# Mutating a nanobody against a Bacteroidales XRE family transcriptional regulator

The target is an XRE family transcriptional regulator from Bacteroidales: MKTEDKPNPLNRIKAVLAEKQISAKQLASAIGRNETSVSRWCNNRIQPSVTQLQEIALFLDVDMRELLCSTKNIDV

The starting nanobody, numbered sequentially along its chain: EVQLVESGGGLVQAGGFLRLSCELRGSSRSLPLMAWFRQAPGKEREFVAGMGARTRYAEFVKGRFTISRDNAKSTVYLQMSSLKPEDTAIYFCARSTYRRKWDSAESYDYWGRGTQVTVSS

In silico complex, binder last:
């Protein structure tokens, strides 16, 4: 039983940052956001706008689709 | 509105150095992918250096130029050393809002007016 549920993930920003070895601080600084906002994105507590996803993808050199979780073929 | 303002160009002797600055002015502080291009008379603009999470340089740079940023000042720099007469050009700062090819001018939609760099022998 989960006593403290996490939000259902919609973005993979944290995973992609780890793959690229880029800190949340570096991302926040590059796109003009504070680290708290980026932390909330990484924990899926809030979601960036589509425009913000584009900026993140540009900075990280990835396709913006890689920043989103799949909504197909979800198995429990 | 977003504006890019370059400075730091000038006349320098071969072997010298210059530091170019590019300040982002306006409503946005976001610098997700920035680049420097240059254009010599009669030639197309060519990529010099770019910076997102990682830096990239054109082959002709060969370690002579360094791109860097100061996000607190919304500014990107190009430190140029070991300058050669063939580096003479107008240097432009650019910002991308989407990416197809990081070394292609068509991937950048905001441009400064440029700053002249002239290297004499």
């Amino acid at each position: 039983m989960k006593t403290e549920d996490k939000p259902n993930p919609l973005n993979r920003i944290k995973a992609v940052l780890a793959e690229k070895q880029i800190s949340a601080k570096q991302l926040a600084s590059a796109i003009g956001r504070n680290e708290t906002s980026v932390s909330r994105w990484c924990n899926n507590r809030i979601q960036p706008s589509v425009t913000q996803l584009q900026e993140i993808a540009l900075f990280l050199d990835v396709d913006m689709r890689e920043l989103l979780c799949s909504t197909k073929n979800i198995d429990v | 509105e977003v504006q890019l303002v370059e400075s730091g160009g000038g006349l320098v002797q071969a072997g010298g150095f210059l530091r170019l600055s590019c300040e982002l002015r306006g409503s946005s502080r976001s610098l997700p992918l920035m680049a420097w291009f240059r254009q010599a008379p009669g030639k197309e603009r060519e990529f010099v250096a770019g910076m997102g999470a990682r830096t990239r340089y054109a082959e002709f740079v060969k370690g002579r130029f360094t791109i860097s940023r100061d996000n607190a000042k919304s500014t990107v720099y190009l430190q140029m050393s070991s300058l050669k007469p063939e580096d003479t050009a107008i240097y432009f700062c650019a910002r991308s809002t989407y990416r197809r090819k990081w070394d292609s001018a068509e991937s950048y939609d905001y441009w400064g007016r440029g700053t002249q760099v002239t290297v004499s022998s």

Every structure and effect on binding here comes from computation rather than experiment.

## Step 1: Arg56 to Thr, Ser96 to Ala

Do Arg56 to Thr and Ser96 to Ala make a better or a worse binder?

Result: Neither; predicted binding stays comparable. Binder position 56 loses its salt bridge to target Asp61, while Ala96 settles against target Leu58. A loss and a gain may cancel. The starting sequence remains the working design.

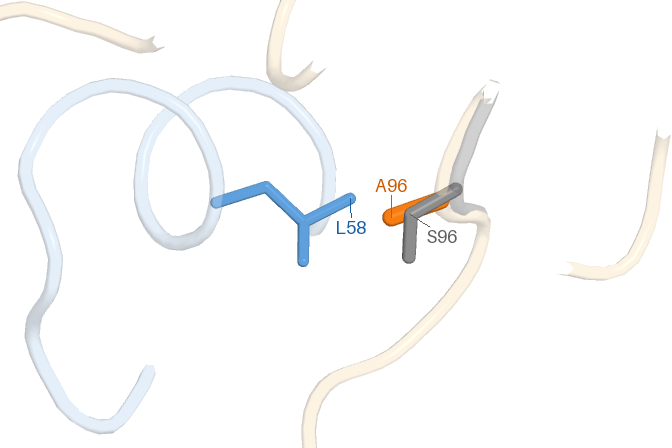
Ser96 to Ala beside target Leu58, with the old side chain gray, the new one orange and the target blue. Here and below, any dashes link polar atoms that lie close in one sampled model; the discussion ignores those that don't recur across predictions.

## Step 2: Arg56 to Tyr, Thr97 to Leu

With Arg56 to Tyr and Thr97 to Leu, would binding get stronger?

Result: No, it is expected to stay about the same. Tyr56 replaces the salt bridge to target Asp61 with a hydrogen bond. Position 97 loses its backbone hydrogen bond to target Gln54, while binder Pro32 gains contact with target Phe59. Neither mutation is kept.

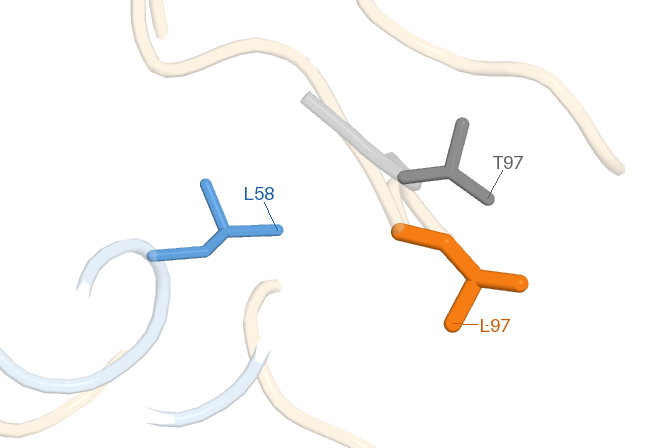
Thr97 to Leu beside target Leu58.

## Step 3: Pro32 to Phe, Ser96 to Glu

Do Pro32 to Phe and Ser96 to Glu weaken the binder?

Result: Yes, it is predicted to be far weaker. Pro32, in CDR1, had rested against target Glu55 and Leu58, and the mutant cannot be placed reliably. Added bulk, or a charge near hydrophobic Leu58, could be responsible. Both are dropped.

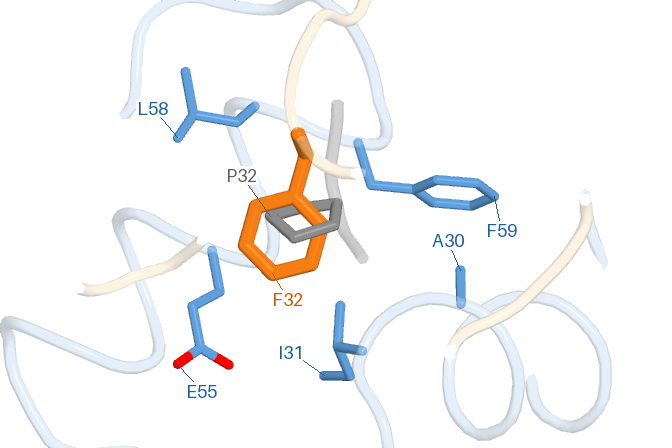
Pro32 to Phe among target Glu55, Leu58 and Phe59.

## Step 4: Ser96 to Ala

Would Ser96 to Ala alone disrupt binding?

Result: No, it enhances predicted binding and joins the working design. Both side chains only graze target Leu58, but a methyl group may suit that greasy neighbor better than a hydroxyl does. This suggests Thr56 offset the benefit in step 1.

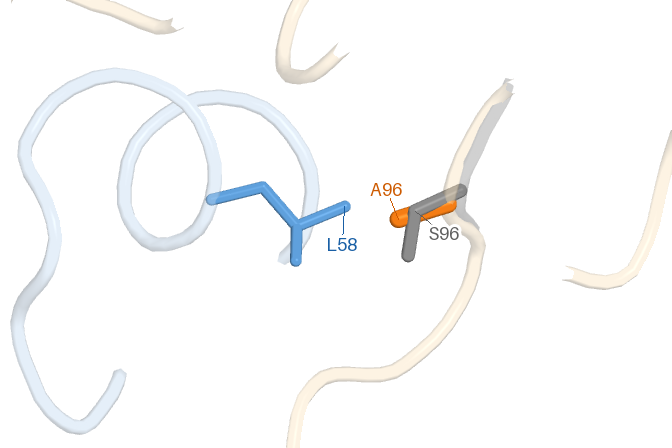
Ser96 to Ala beside target Leu58.

## Step 5: Leu31 to Gln, Leu33 to Phe

Should we worry that Leu31 to Gln and Leu33 to Phe might wreck binding?

Result: Yes, it is predicted to worsen sharply. Binder Leu31 had a backbone hydrogen bond with target Ala30, and Leu33 brushed target Leu58. No dependable complex emerges, so lost hydrophobicity and crowding are only guesses. Both leucines stay.

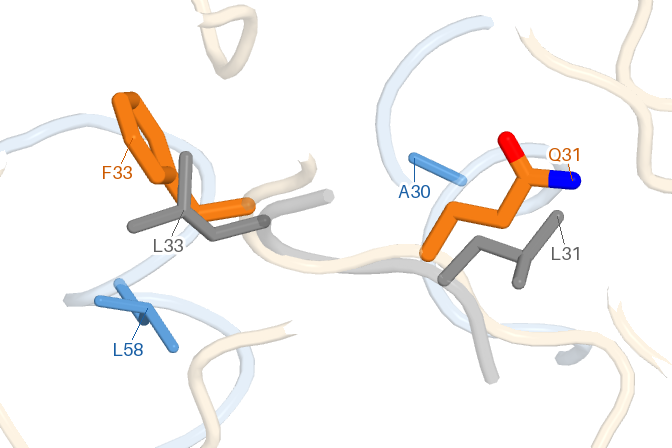
Leu31 to Gln and Leu33 to Phe, with target Ala30 and Leu58.

## Step 6: Pro32 to Val, Ala53 to Pro

Do Pro32 to Val and Ala53 to Pro leave binding intact?

Result: No, modelled binding is severely impaired. Binder Ala53 had nestled against target Ile22, Phe59 and Leu60, pairing backbones with Phe59. Proline lacks an amide hydrogen and could break that pairing, but with two mutations and no trustworthy structure, the cause is open. Neither is kept.

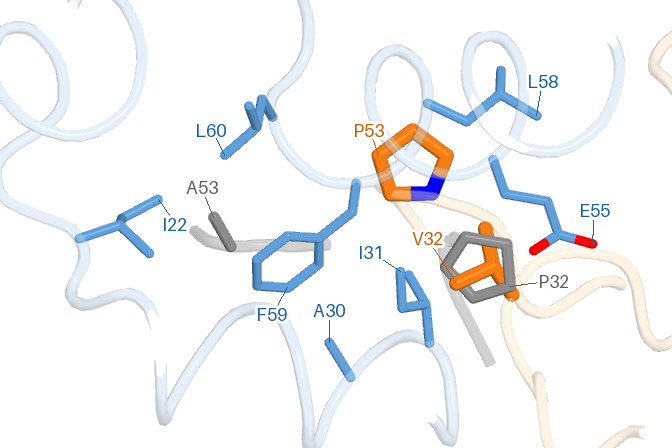
Pro32 to Val and Ala53 to Pro, with target Ile22, Glu55, Leu58 and Phe59.

## Step 7: Arg56 to Lys

Is the binder better or worse with Arg56 to Lys?

Result: Neither; computed binding is comparable. Lysine keeps the positive charge but makes no steady contact, so the salt bridge to target Asp61 appears dispensable here. The working design is unchanged.

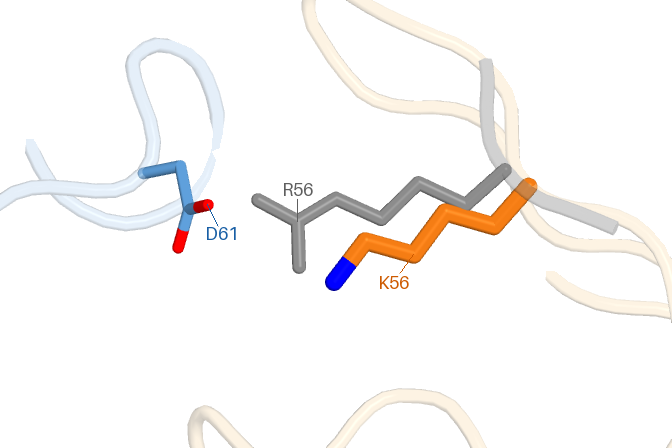
Arg56 to Lys near target Asp61.

## Step 8: Leu31 to Met, Tyr98 to Gly

If the binder carried Leu31 to Met and Tyr98 to Gly, would it bind more strongly?

Result: Yes, stronger binding is predicted, and both carry forward. Met31 keeps the backbone hydrogen bond with target Ala30, and Gly98, like the tyrosine, only skims target Gln54 and Leu58. The ring seems unnecessary, but these contacts do not explain the gain.

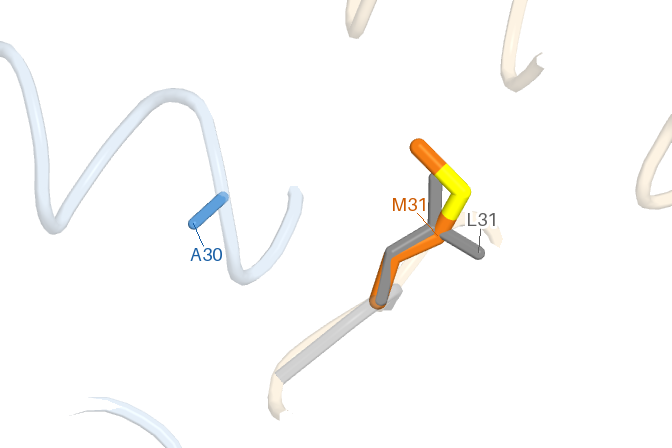
Leu31 to Met beside target Ala30.

## Step 9: Ser30 to Thr, Arg54 to Lys

Might Ser30 to Thr and Arg54 to Lys make a weaker binder?

Result: Yes, it is predicted to be weaker. Thr30 preserves serine's contact with target Ile31 and hydrogen bond to target Glu55. However, position 54 loses its light touch on target Lys20, and binder Pro32 slips off target Phe59. Either mutation could be responsible, and both are dropped.

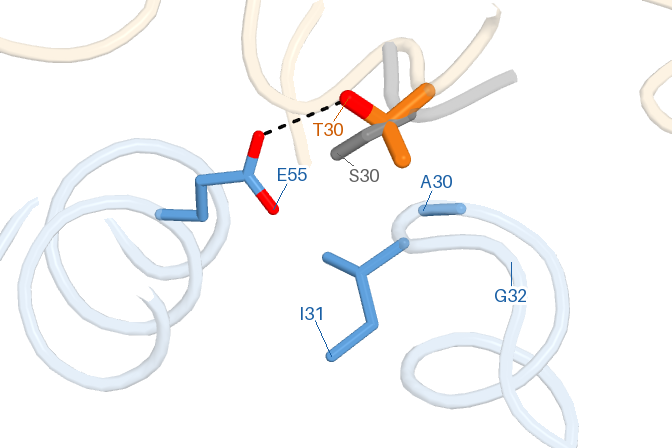
Ser30 to Thr near target Ile31 and Glu55.

## Step 10: Ala53 to Val

Would Ala53 to Val disrupt binding?

Result: Yes, predicted binding suffers badly. Valine keeps the contacts with target Ile22 and Phe59 and adds target Leu60, while binder Arg54 gains a salt bridge to target Asp61. The contacts do not explain the loss, though a branched side chain may strain a snug site. Ala53 stays.

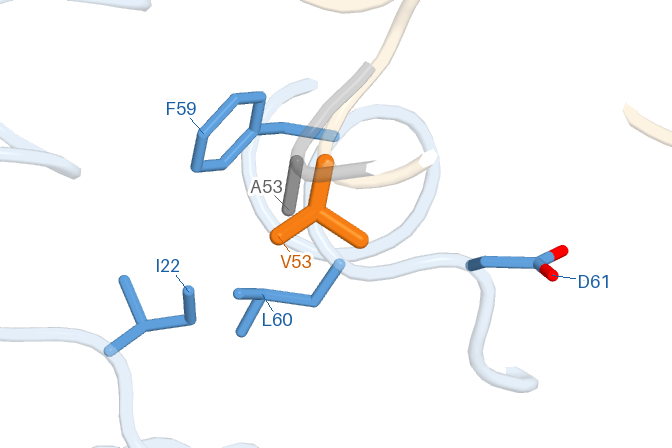
Ala53 to Val among target Ile22, Phe59, Leu60 and Asp61.

## Step 11: Arg99 to Tyr

Is there reason to fear that Arg99 to Tyr will spoil binding?

Result: No, it seems to leave predicted binding alone. Either side chain only brushes target Leu58, so the ring apparently finds nothing new to grip. It is not adopted.

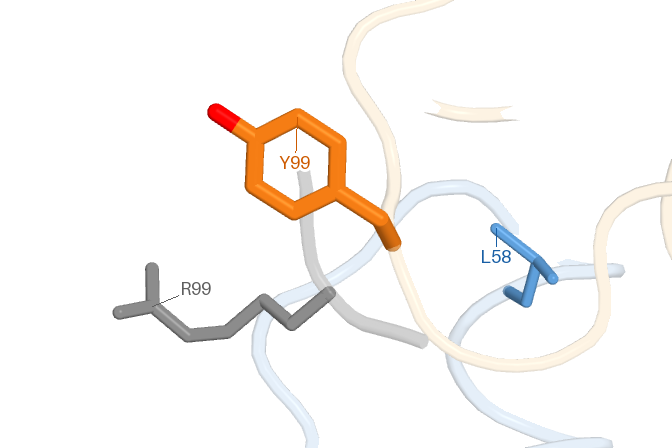
Arg99 to Tyr near target Leu58.

## Step 12: Pro32 to Val, Arg99 to Tyr

Does binding stay intact with Pro32 to Val and Arg99 to Tyr?

Result: No, computed binding falls steeply. Tyr99 alone was neutral, which points to Val32. It keeps proline's partners and adds target Ile31, but binder Ser30 loses its hydrogen bond to target Glu55, perhaps because the loop shifts. Both are dropped.

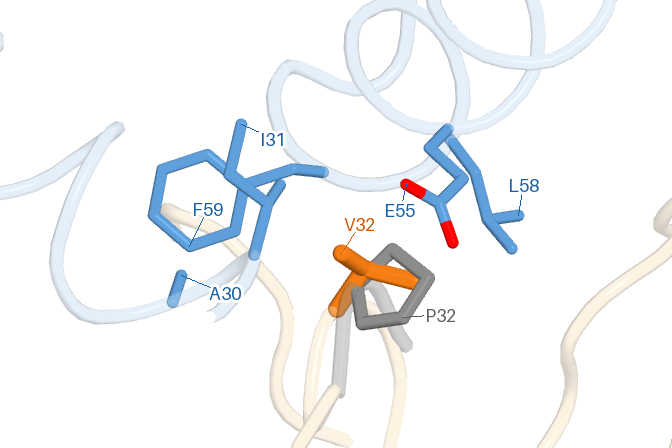
Pro32 to Val among target Ile31, Glu55, Leu58 and Phe59.

## Step 13: Pro32 to Gly

Does Pro32 to Gly give a better or a worse binder?

Result: A far worse one is predicted, with no reliable placement on the target. Glycine removes the ring that lay against target Glu55, Leu58 and Phe59 and frees the backbone, probably costing both fit and rigidity. Pro32 stays.

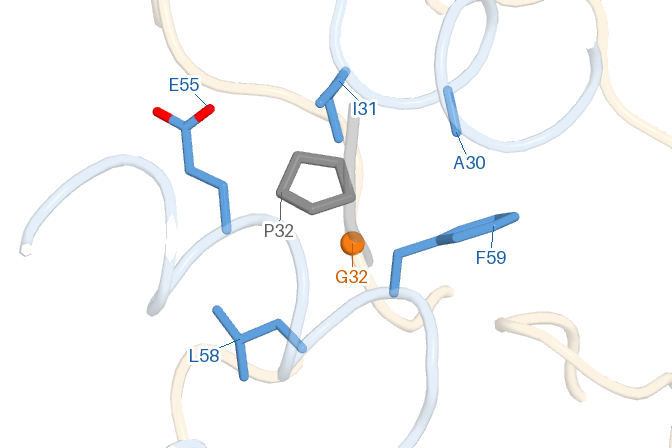
Pro32 to Gly beside target Glu55, Leu58 and Phe59.

## Step 14: Gly52 to Ala, Thr55 to Ala

Would Gly52 to Ala and Thr55 to Ala strengthen binding?

Result: Yes, it is expected to get stronger, and both are kept. Ala52 presses on target Phe59, which glycine hardly reached, and binder Asn71 gains contact with target Ala30. Binder position 55 has no steady partner before or after. Filling a small hydrophobic gap is a plausible explanation, though neither mutation is tested alone.

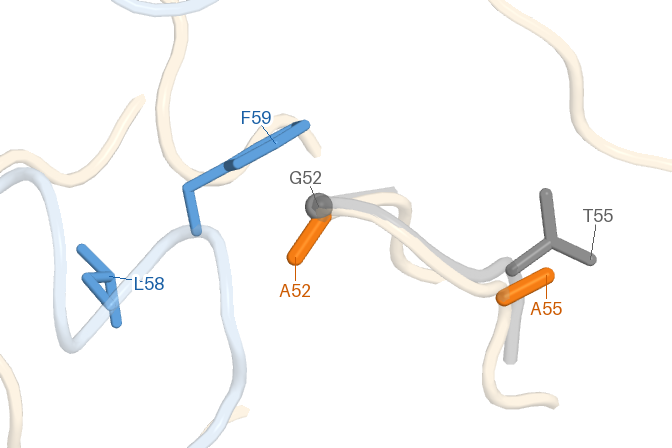
Gly52 to Ala and Thr55 to Ala, with target Leu58 and Phe59.

## Step 15: Pro32 to Phe

Does Pro32 to Phe on its own make a weaker binder?

Result: Yes, far weaker in the prediction. Phenylalanine still meets target Glu55, Leu58 and Phe59, but binder Asn71 loses contact with target Ala30. The larger ring may wedge the surfaces apart, and it is rejected.

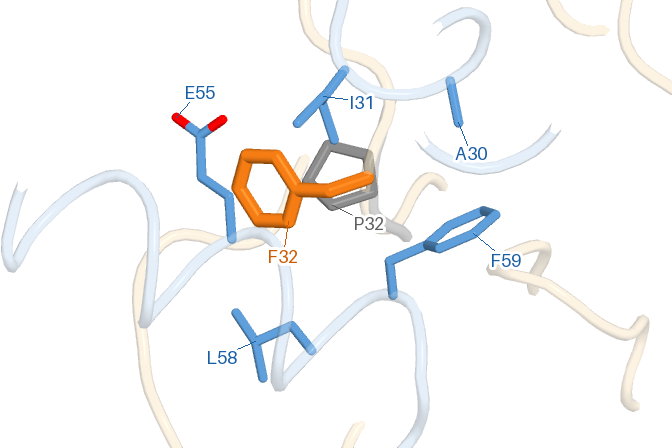
Pro32 to Phe among target Ala30, Glu55, Leu58 and Phe59.

## Step 16: Pro32 to Arg, Gly98 to Leu

Would Pro32 to Arg and Gly98 to Leu disrupt binding?

Result: Yes, modelled binding is heavily disrupted. Arg32 forms a salt bridge with target Glu55 but loses target Phe59, while Leu98 gains packing and a backbone hydrogen bond at target Gln54. Losing proline is the likelier cause, given the earlier steps. Neither is kept.

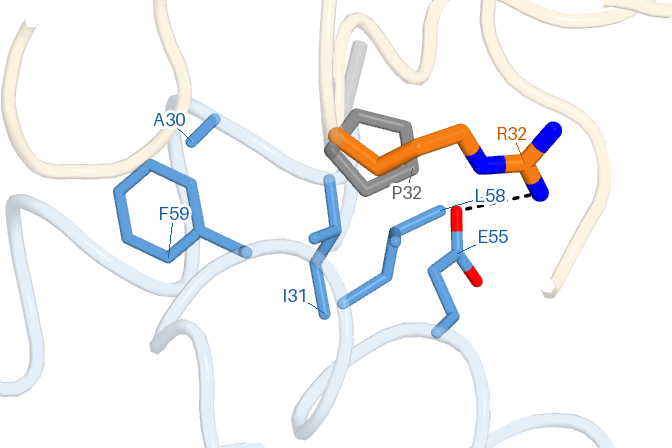
Pro32 to Arg beside target Glu55, Leu58 and Phe59.

## Step 17: Arg56 to Lys, Arg99 to Gly

Should we worry about binding with Arg56 to Lys and Arg99 to Gly?

Result: No, it is predicted to improve, and both carry forward. This time Lys56 holds the salt bridge to target Asp61. Gly99 skims target Gln54 and Leu58, and binder Thr97 now rests on target Glu55. Glycine may let CDR3 settle closer, although its effect is not isolated.

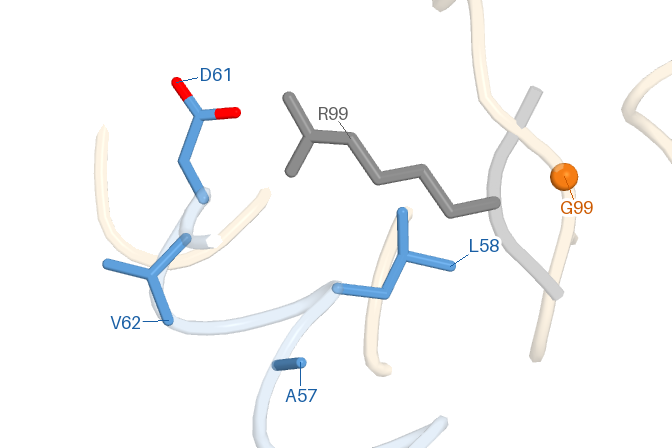
Arg99 to Gly near target Ala57, Leu58, Asp61 and Val62.

## Step 18: Arg54 to Lys, Gly99 to Arg

Do Arg54 to Lys and Gly99 to Arg leave binding intact?

Result: No, they impair predicted binding. Lys54 loses arginine's hydrogen bond to the backbone of target Lys20, and binder Thr97 leaves target Glu55. Either loss could matter, and both mutations are dropped.

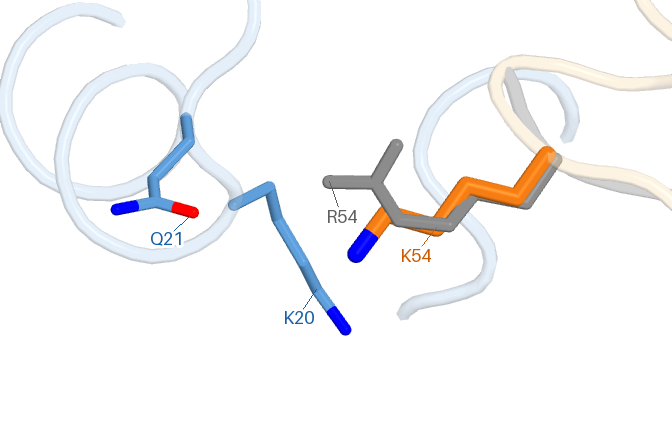
Arg54 to Lys near target Lys20 and Gln21.

## The final design and what the target wants

The best design comes from step 17: EVQLVESGGGLVQAGGFLRLSCELRGSSRSMPLMAWFRQAPGKEREFVAGMAARAKYAEFVKGRFTISRDNAKSTVYLQMSSLKPEDTAIYFCARATGGRKWDSAESYDYWGRGTQVTVSS

It is predicted to bind far better than the start, with a confidently modelled interface. Its new residues are Met31, Ala52, Ala55, Lys56, Ala96, Gly98 and Gly99.

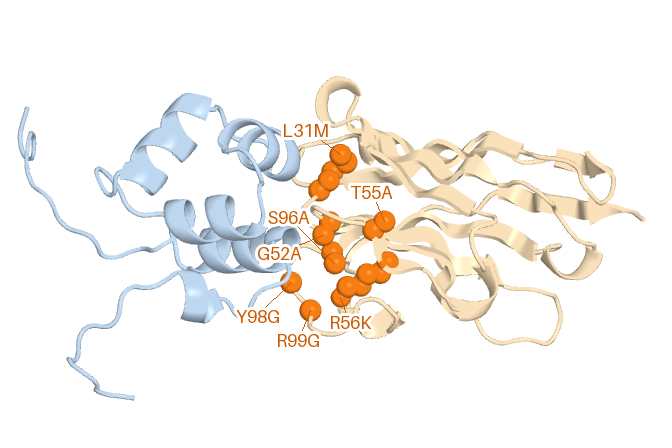
The final complex, with the target pale blue, the binder pale orange and the changed side chains as orange spheres.

The predictions favor compact side chains around the target's hydrophobic Leu58 and Phe59. In CDR1, that means Pro32, supported by Leu33 against Leu58. Nearby, binder Ser30 offers a hydroxyl to target Glu55, and the backbone at position 31 pairs with target Ala30.

In CDR2, they favor alanines at 52 and 53 against target Phe59, with Arg54 reaching the backbone of target Lys20. Position 56 is more tolerant, and either arginine or lysine can pair with target Asp61. The framework contributes Arg69 against target Phe59 and Asn71 against target Ser29 and Ala30. In CDR3, small residues at 96, 98 and 99 accompany improvements, while Thr97 and Trp102 meet target Glu55 and Asp61, respectively.

The predictions argue against replacing Pro32 or enlarging Ala53, and more tentatively against Lys54 or the pairing of Gln31 with Phe33. On this surface, a close fit appears to matter more than extra contacts.